The target is a DUF3237 domain containing protein from leotiomyceta.

Target sequence: MQVNCKAGLYDDAVPHGIRTAIPIVEGEFRGPRLNGRVINLGADWGLTDPRTNIFSADTRYQIQTYDGAWIYVRTSGASQPGGESHLRVVFETGDRRYYWLNSVVSVAVLNSVLDYEGGYWLQIDVWNLGKEWTETPWVNGTTA

Starting minibinder sequence: MSRLLSEELLDKMIRHEEEKAEKALGRPFTEEERRRFREERRKLISEILDEINKNNPDPDITIVQYV

The predicted pose of the binder on its target:
């Protein structure tokens, strides 16, 4: 089965399995400390193990807060028996308002929104391992 | 912070579903068919999201994206 998970641009049989490129087109994110939109610049470079048909996501993309901060996002992780995926999530940003994201350790659950009919919309719920910095330590007037 | 989708995003989801359904039907919906379809899909999407949110409590961030 070529790309049962998502509409990929193409599949490529490579030494590690079937590599699939799936563009990340648009979206929104929300949370207690940040909200904004998903930028149409990124993809899931997923890998399917042909021995098991288990899909593993491998994404790199960008989100932007509504107040203009750019945040880089990277995820990786595999499909689970229930149809969801479990992901490791890494955030990166240079924006002081959201700098605390750089030290966050996060995991996520990805669900298809229209699972009963197959869907192209995904919901990814992200949990941070512990409490984040309320105020990121910062050396006045210098860069780290 | 609310995990409810913006009305804009929900509308995009519904429009994508409508496009798929019209393609399968082989013709555009009539106005009444479109109204009923959209109402039904809004309800379905809301129920799906409610179930996901019930099973995944208190996320620090929720990302909804189209692929």
């Amino acid at each position: 089965m070529q790309v049962n998970c998502k509409a990929g641009l193409y599949d490529d049989a490579v030494p590690h399995g079937i590599r699939t490129a799936i563009p990340i087109v648009e979206g929104e994110f929300r949370g207690p400390r940040l909200n904004g939109r998903v930028i149409n610049l990124g993809a899931d470079w997923g890998l399917t193990d042909p021995r098991t048909n288990i899909f593993s996501a491998d994404t790199r993309y960008q989100i932007q807060t509504y107040d203009g901060a750019w945040i880089y996002v990277r995820t990786s992780g595999a499909s689970q028996p229930g149809g969801e995926s479990h992901l490791r999530v890494v955030f990166e940003t240079g924006d002081r308002r959201y700098y605390w994201l750089n030290s966050v350790v996060s995991v996520a659950v990805l669900n298809s929104v229209l699972d009963y009919e197959g869907g192209y919309w995904l919901q990814i719920d992200v949990w941070n391992l512990g409490k984040e910095w309320t105020e990121t330590p910062w050396v006045n007037g210098t860069t780290a | 912070m609310s995990r409810l989708l913006s009305e804009e995003l929900l509308d995009k989801m519904i429009r994508h579903e409508e496009e798929k359904a019209e393609k399968a039907l082989g013709r555009p919906f009539t106005e009444e068919e479109r109204r009923r379809f959209r109402e039904e899909r809004r309800k379905l999407i809301s129920e799906i999201l409610d179930e996901i949110n019930k099973n995944n409590p208190d996320p620090d961030i929720t990302i909804v994206q189209y692929v």

All structures and binding outcomes here are computed, and would need experiments to confirm them.

## Mutant 1: positions 44 and 48

Leu44→Val and Ile48→Asp alter the binder's second helix, where Leu44 has no consistent partner and Ile48 rests against target Val113. Computed binding is essentially unchanged, so the starting design remains the parent sequence. Both new residues graze target Leu114, and Asp48 also brushes Val113, suggesting that this helix patch is peripheral.

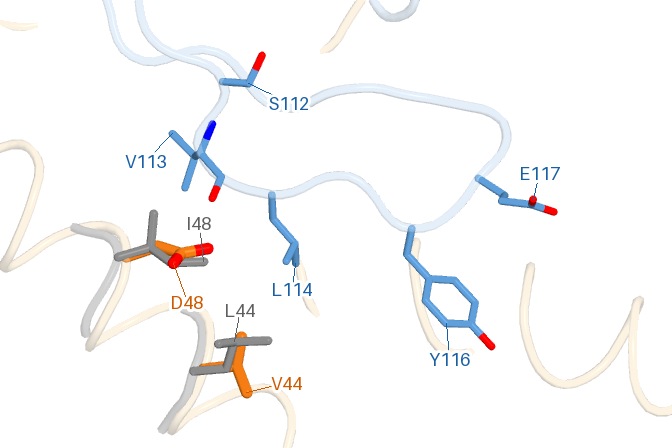
Leu44→Val and Ile48→Asp near target Val113 and Leu114, with old side chains gray, new ones orange and target residues blue. Only one of the repeated predictions is pictured each time, with dashes for its possible hydrogen bonds; the description keeps to bonds found in a majority of the models.

## Mutant 2: position 5

Leu5→Asn replaces a loop residue that skims target Glu28. The score does not separate mutant from parent. Asn5 only grazes target Arg30, so neither side chain seems to contribute much.

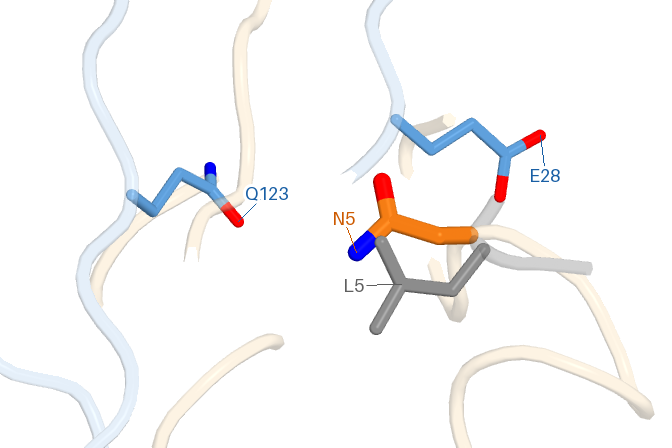
Leu5→Asn with target Glu28 and Gln123.

## Mutant 3: positions 4 and 52

Leu4→Lys changes a loop residue whose backbone hydrogen-bonds to target Arg30, and Ile52→Phe a second-helix residue lying against target Asn111 and Gln123. Computed binding holds steady. Lys4 loses the bond, while Phe52 extends to target Ser112 and Val113. These effects may cancel, or both may be minor.

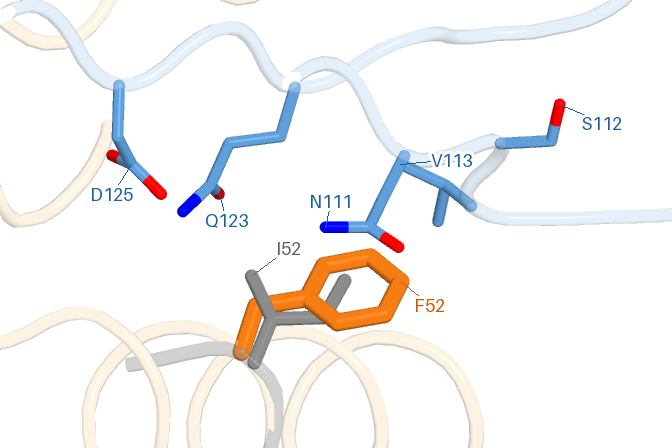
Ile52→Phe with target Asn111, Ser112, Val113 and Gln123.

## Mutant 4: positions 48 and 64

Ile48→Phe, beside target Val113, accompanies Val64→Asp in the binder's strand. Val64 pairs its backbone with target Glu28 and touches Trp121 and Gln123. Computed binding goes down sharply, and no reliable bound arrangement emerges. Burying a charge in the paired strand is a plausible cause, although Phe48 may contribute.

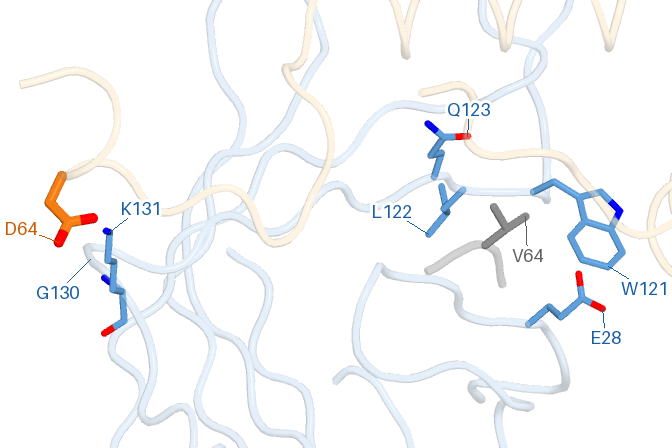
Val64→Asp laid onto the parent's pose, with target Glu28, Trp121 and Gln123.

## Mutant 5: position 3

Arg3→Met removes a salt bridge between the binder's opening loop and target Asp125. By the score, little changes. Met3 merely brushes target Arg30. The bridge appears dispensable, as ion pairs often are when water competes for them.

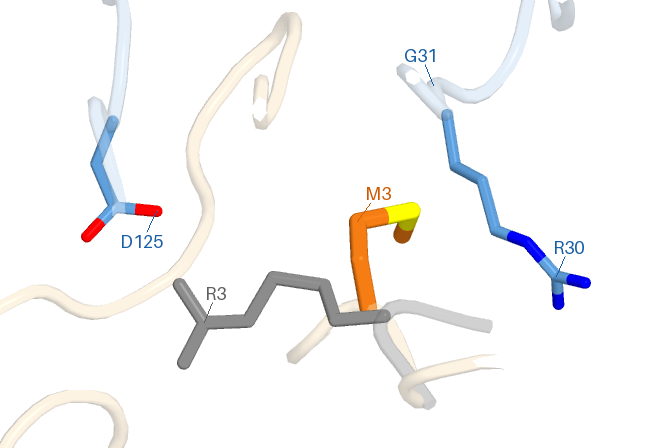
Arg3→Met with target Arg30 and Asp125.

## Mutant 6: position 59

Pro59→Gln alters the loop just before the binder's strand, where proline sits against target Asp125 and Trp127. The mutant is far inferior by the score. Gln59 keeps both partners, and although binder Met13 leaves target Val113, the contacts do not explain so large a drop. The loop may need a compact residue here.

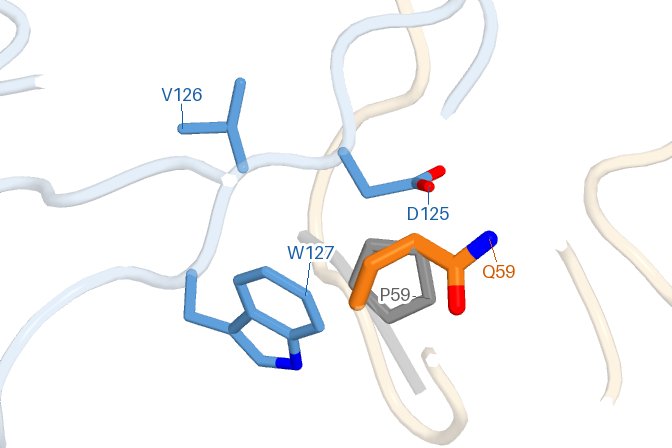
Pro59→Gln with target Asp125 and Trp127.

## Mutant 7: positions 41 and 62

Arg41→His changes a second-helix residue without a lasting target contact. Thr62→Trp changes a strand residue that pairs with target Arg30, touches Gln123 and hydrogen-bonds to Asp125. Computed binding stays level. His41 remains unengaged, while Trp62 keeps the backbone pairing and lies across target Arg30, Gly31 and Asp125, perhaps compensating for the lost hydrogen bond.

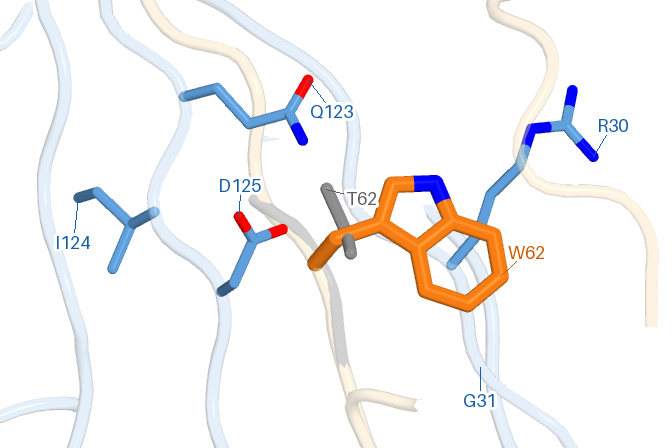
Thr62→Trp with target Arg30, Gly31 and Asp125.

## Mutant 8: position 12

Lys12→Leu replaces a first-helix lysine that forms a salt bridge with target Glu26 and leans on Trp121. The score calls it roughly a tie. Leu12 still touches both, suggesting that a hydrocarbon chain suffices without the charge.

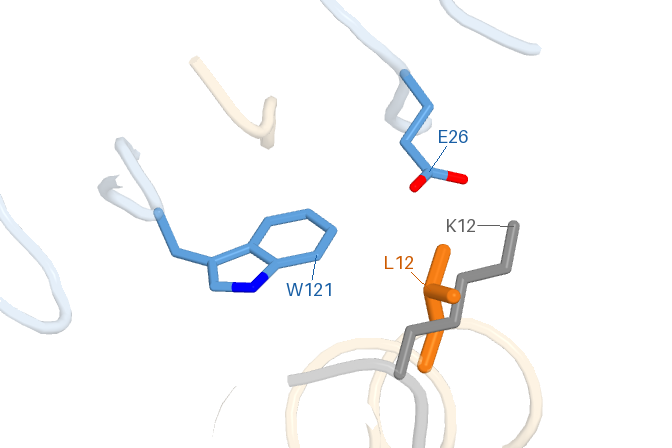
Lys12→Leu with target Glu26 and Trp121.

## Mutant 9: positions 59 and 63

Pro59→Ile, beside target Asp125 and Trp127, comes with Ile63→Phe, at a strand position that touches target Phe29 and pairs with Ile124. Computed binding goes down steeply, and the binder cannot be placed with confidence. Extra bulk at either position could disturb the strand's fit.

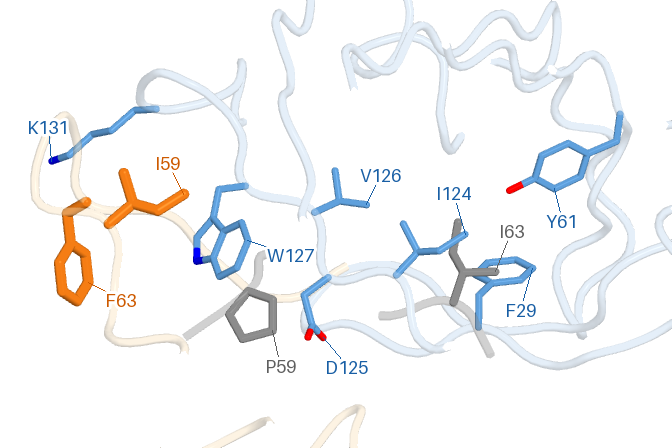
Pro59→Ile and Ile63→Phe laid onto the parent's pose, with target Phe29, Ile124 and Trp127.

## Mutant 10: positions 3 and 67

Arg3→Ile removes the bridge to target Asp125. Val67→Pro changes the binder's last residue, which pairs with target Tyr120 and nestles among Ile22, Ile24 and Leu122. By the score, the result is greatly inferior. Ile3 finds no stable partner, and Pro67 shifts onto target Tyr120 and Trp121 without the backbone bond. Proline, lacking an amide hydrogen, is the likelier cause, since losing Arg3 is tolerated in mutant 5.

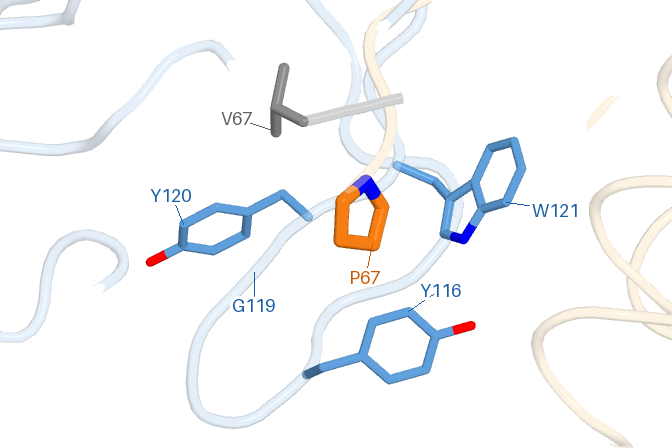
Val67→Pro near target Tyr120 and Trp121, with the parent binder laid onto the new pose.

## Mutant 11: positions 52 and 66

Ile52→Thr, facing target Asn111 and Gln123, is combined with Tyr66→Ala. In the strand, Tyr66 pairs with target Val25 and Glu26 and touches Val25, Tyr120 and Trp121. Computed binding hardly moves. Thr52 keeps its neighbours, and Ala66 retains the pairing while meeting target Tyr116 and Trp121. The backbone probably matters more here than the ring.

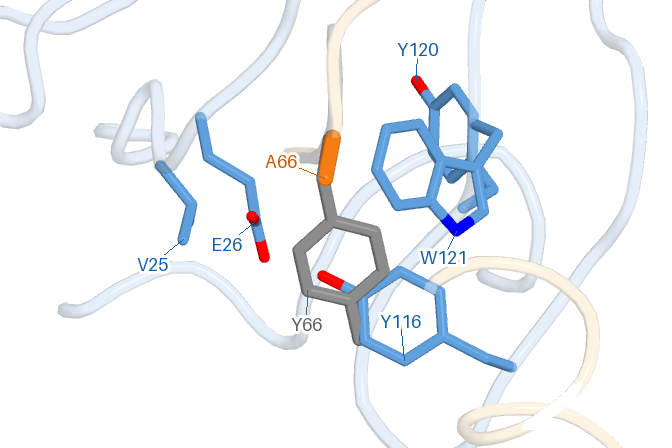
Tyr66→Ala with target Val25, Glu26, Tyr120 and Trp121.

## Mutant 12: position 64

Val64→Tyr changes the strand residue that pairs with target Glu28 and touches Trp121 and Gln123. Computed binding goes up, and this mutant replaces the starting design as the parent sequence.

Tyr64 keeps the same partners. Elsewhere, binder Lys20 gains contact with target Gly118 and Gly119, and binder Leu44 with target Leu114, while the opening loop loses hydrogen bonds. The ring may fill the space better and help seat the helices.

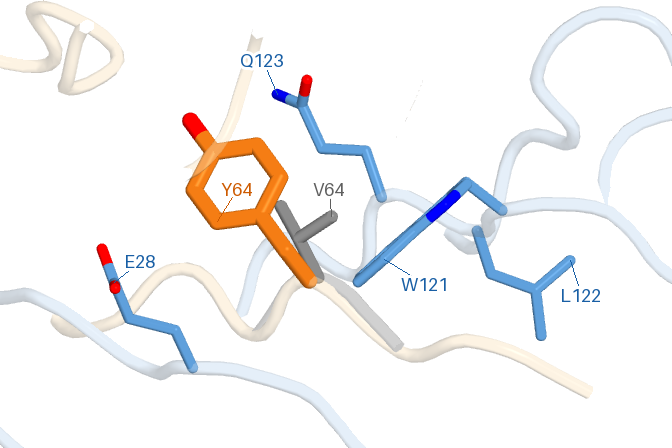
Val64→Tyr with target Glu28, Trp121 and Gln123.

## Mutant 13: position 67

Val67→Gln replaces the terminal valine, now lodged among target Ile22, Ile24, Tyr120 and Leu122. The mutant is inferior to the new parent by the score. Gln67 keeps its backbone bond and reaches target Cys5, but no longer packs against Ile24 or Tyr120. A polar amide likely suits this greasy patch less well.

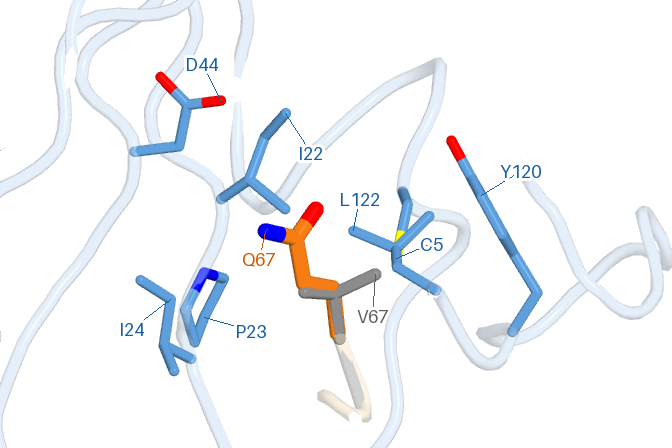
Val67→Gln with target Cys5, Ile22, Ile24 and Leu122.

## Mutant 14: positions 20 and 45

Lys20→Ser and Ile45→Val shorten a side chain in each helix. Lys20 hydrogen-bonds to the target backbone at Glu117 and Gly119 and touches Gly118, while Ile45 covers target Val113 and Leu114. Computed binding goes down. Ser20 retains only Glu117, Val45 only Leu114, and binder Glu17 and Leu44 lose hold of Leu114. Reach toward this target loop seems useful, though either substitution could be responsible.

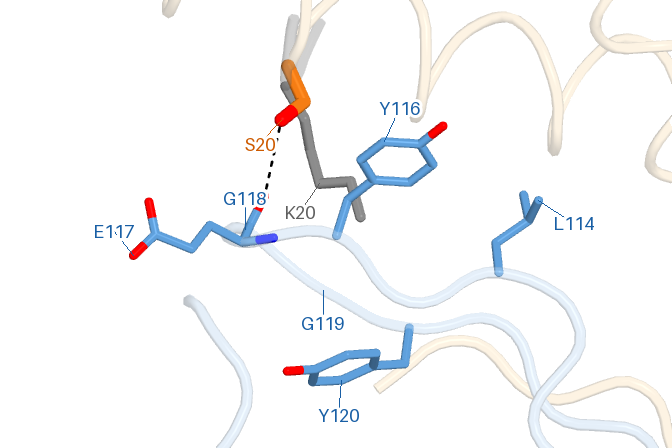
Lys20→Ser with target Glu117, Gly118 and Gly119.

## Mutant 15: positions 56 and 65

Asn56→Met alters a loop residue that hydrogen-bonds to target Asp125 and touches Val109 and Trp127. Gln65→Phe alters a strand residue that pairs with target Leu122, touches Ile24 and hydrogen-bonds to target Tyr61. Computed binding goes far down. Met56 keeps only Trp127, while Phe65 adds packing against target Val38, Tyr61 and Ile124. Both lose their side-chain hydrogen bonds, which added hydrophobic contact apparently cannot replace.

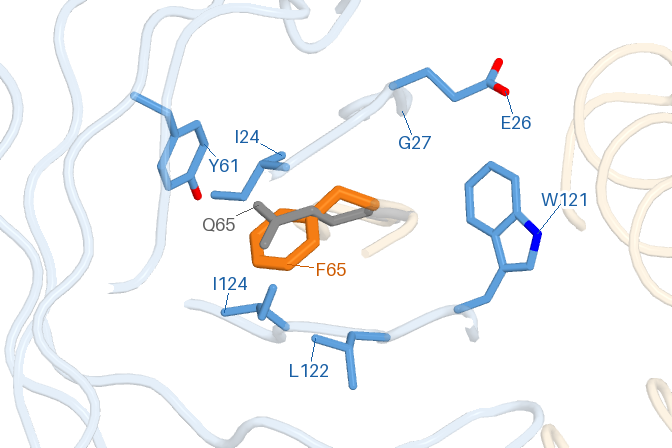
Gln65→Phe with target Ile24, Tyr61, Leu122 and Ile124.

## Mutant 16: positions 9 and 60

Leu9→Glu changes a first-helix residue resting on target Glu28 and Trp121. Asp60→Leu changes the strand's first residue, which pairs with target Val126 and hydrogen-bonds to the Asn128 backbone, near the like-charged Glu132. This mutant is much inferior by the score, with no dependable model of the complex. Glu9 may repel target Glu28, or Leu60 may forfeit a useful polar anchor.

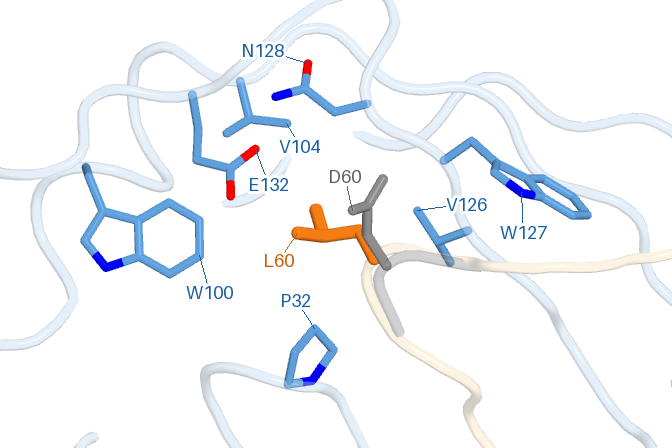
Asp60→Leu with target Val126, Asn128 and Glu132.

## Mutant 17: positions 61 and 64

Ile61→Arg and Tyr64→Leu both lie in the strand. Ile61 sits among target Phe29, Leu34 and Val126, and Tyr64 against target Trp121 and Gln123. Computed binding goes down heavily, leaving the binder's placement uncertain. A charge in that hydrophobic cluster is probably costly, and losing the tyrosine may add to the cost.

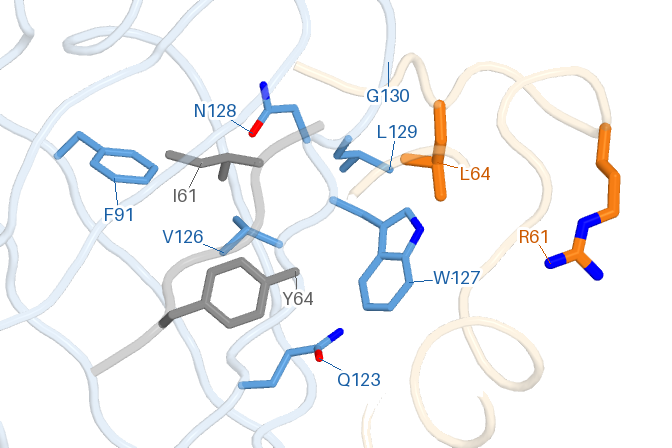
Ile61→Arg and Tyr64→Leu laid onto the parent's pose, with target Phe91, Gln123 and Val126.

## Mutant 18: position 63

Ile63→Leu moves a branch in the side chain touching target Phe29, on a backbone paired with target Ile124. By the score, the mutant is inferior. Leu63 keeps these contacts and adds packing against Ile124, while binder His16 loses its hydrogen bond to target Trp121. The local contacts offer no clear explanation, but isoleucine's greater preference for strands may matter.

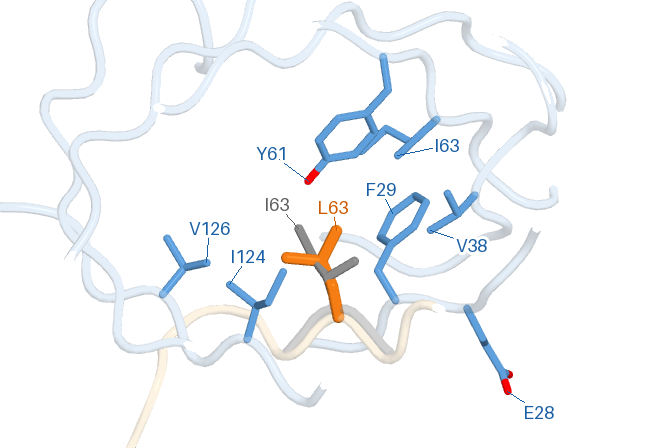
Ile63→Leu with target Phe29 and Ile124.

## Mutant 19: positions 59 and 61

Pro59→Ala changes the loop beside target Asp125 and Trp127, and Ile61→Phe the strand residue among target Phe29, Leu34 and Val126. The mutant is superior by the score and becomes the parent sequence.

Both residues keep their partners, and Phe61 also reaches target Phe91, a contact present in the starting design but absent after Val64→Tyr. The ring plausibly fills the cluster better while alanine keeps the loop compact, but neither substitution is tested alone.

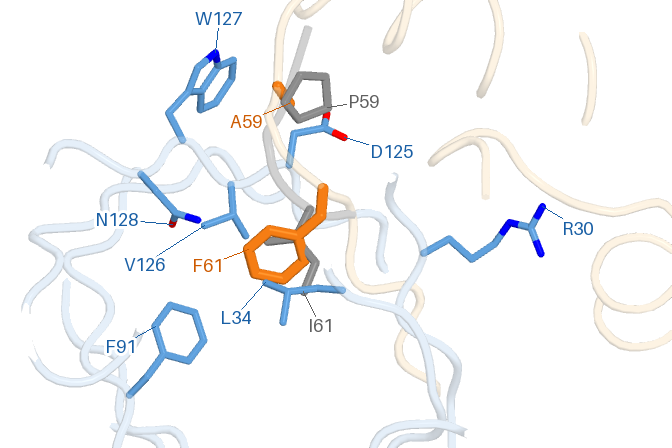
Pro59→Ala and Ile61→Phe with target Leu34, Phe91, Asp125 and Trp127.

## What the predictions favor

The best design carries Val64→Tyr, Pro59→Ala and Ile61→Phe. It is far superior to the start by the score, and its interface is predicted with confidence.

Final sequence: MSRLLSEELLDKMIRHEEEKAEKALGRPFTEEERRRFREERRKLISEILDEINKNNPDADFTIYQYV

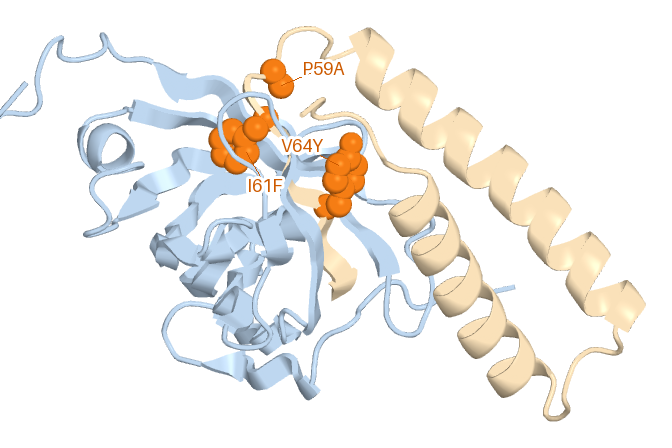
The final complex, with the target pale blue, the binder pale orange and the side chains that differ from the start as orange spheres.

The predictions favor a binder strand, residues 60 to 67, whose backbone pairs with target residues 25 to 30 on one side and 120 to 126 on the other. Along it, they favor a large hydrophobic residue at 61, isoleucine over leucine at 63, tyrosine over valine at 64 and valine at 67. Binder Asn56, Asp60 and Gln65 supply hydrogen bonds that appear worth keeping, as do the helix contacts of Leu9, Lys20 and Ile45, although all of these are judged only from paired substitutions.

Binder positions 3 to 5, 12, 52, 62 and 66 tolerate the substitutions tried. The computed results argue against a charge at 61 or 64, proline or glutamine at 67, and residues bulkier than proline or alanine at 59.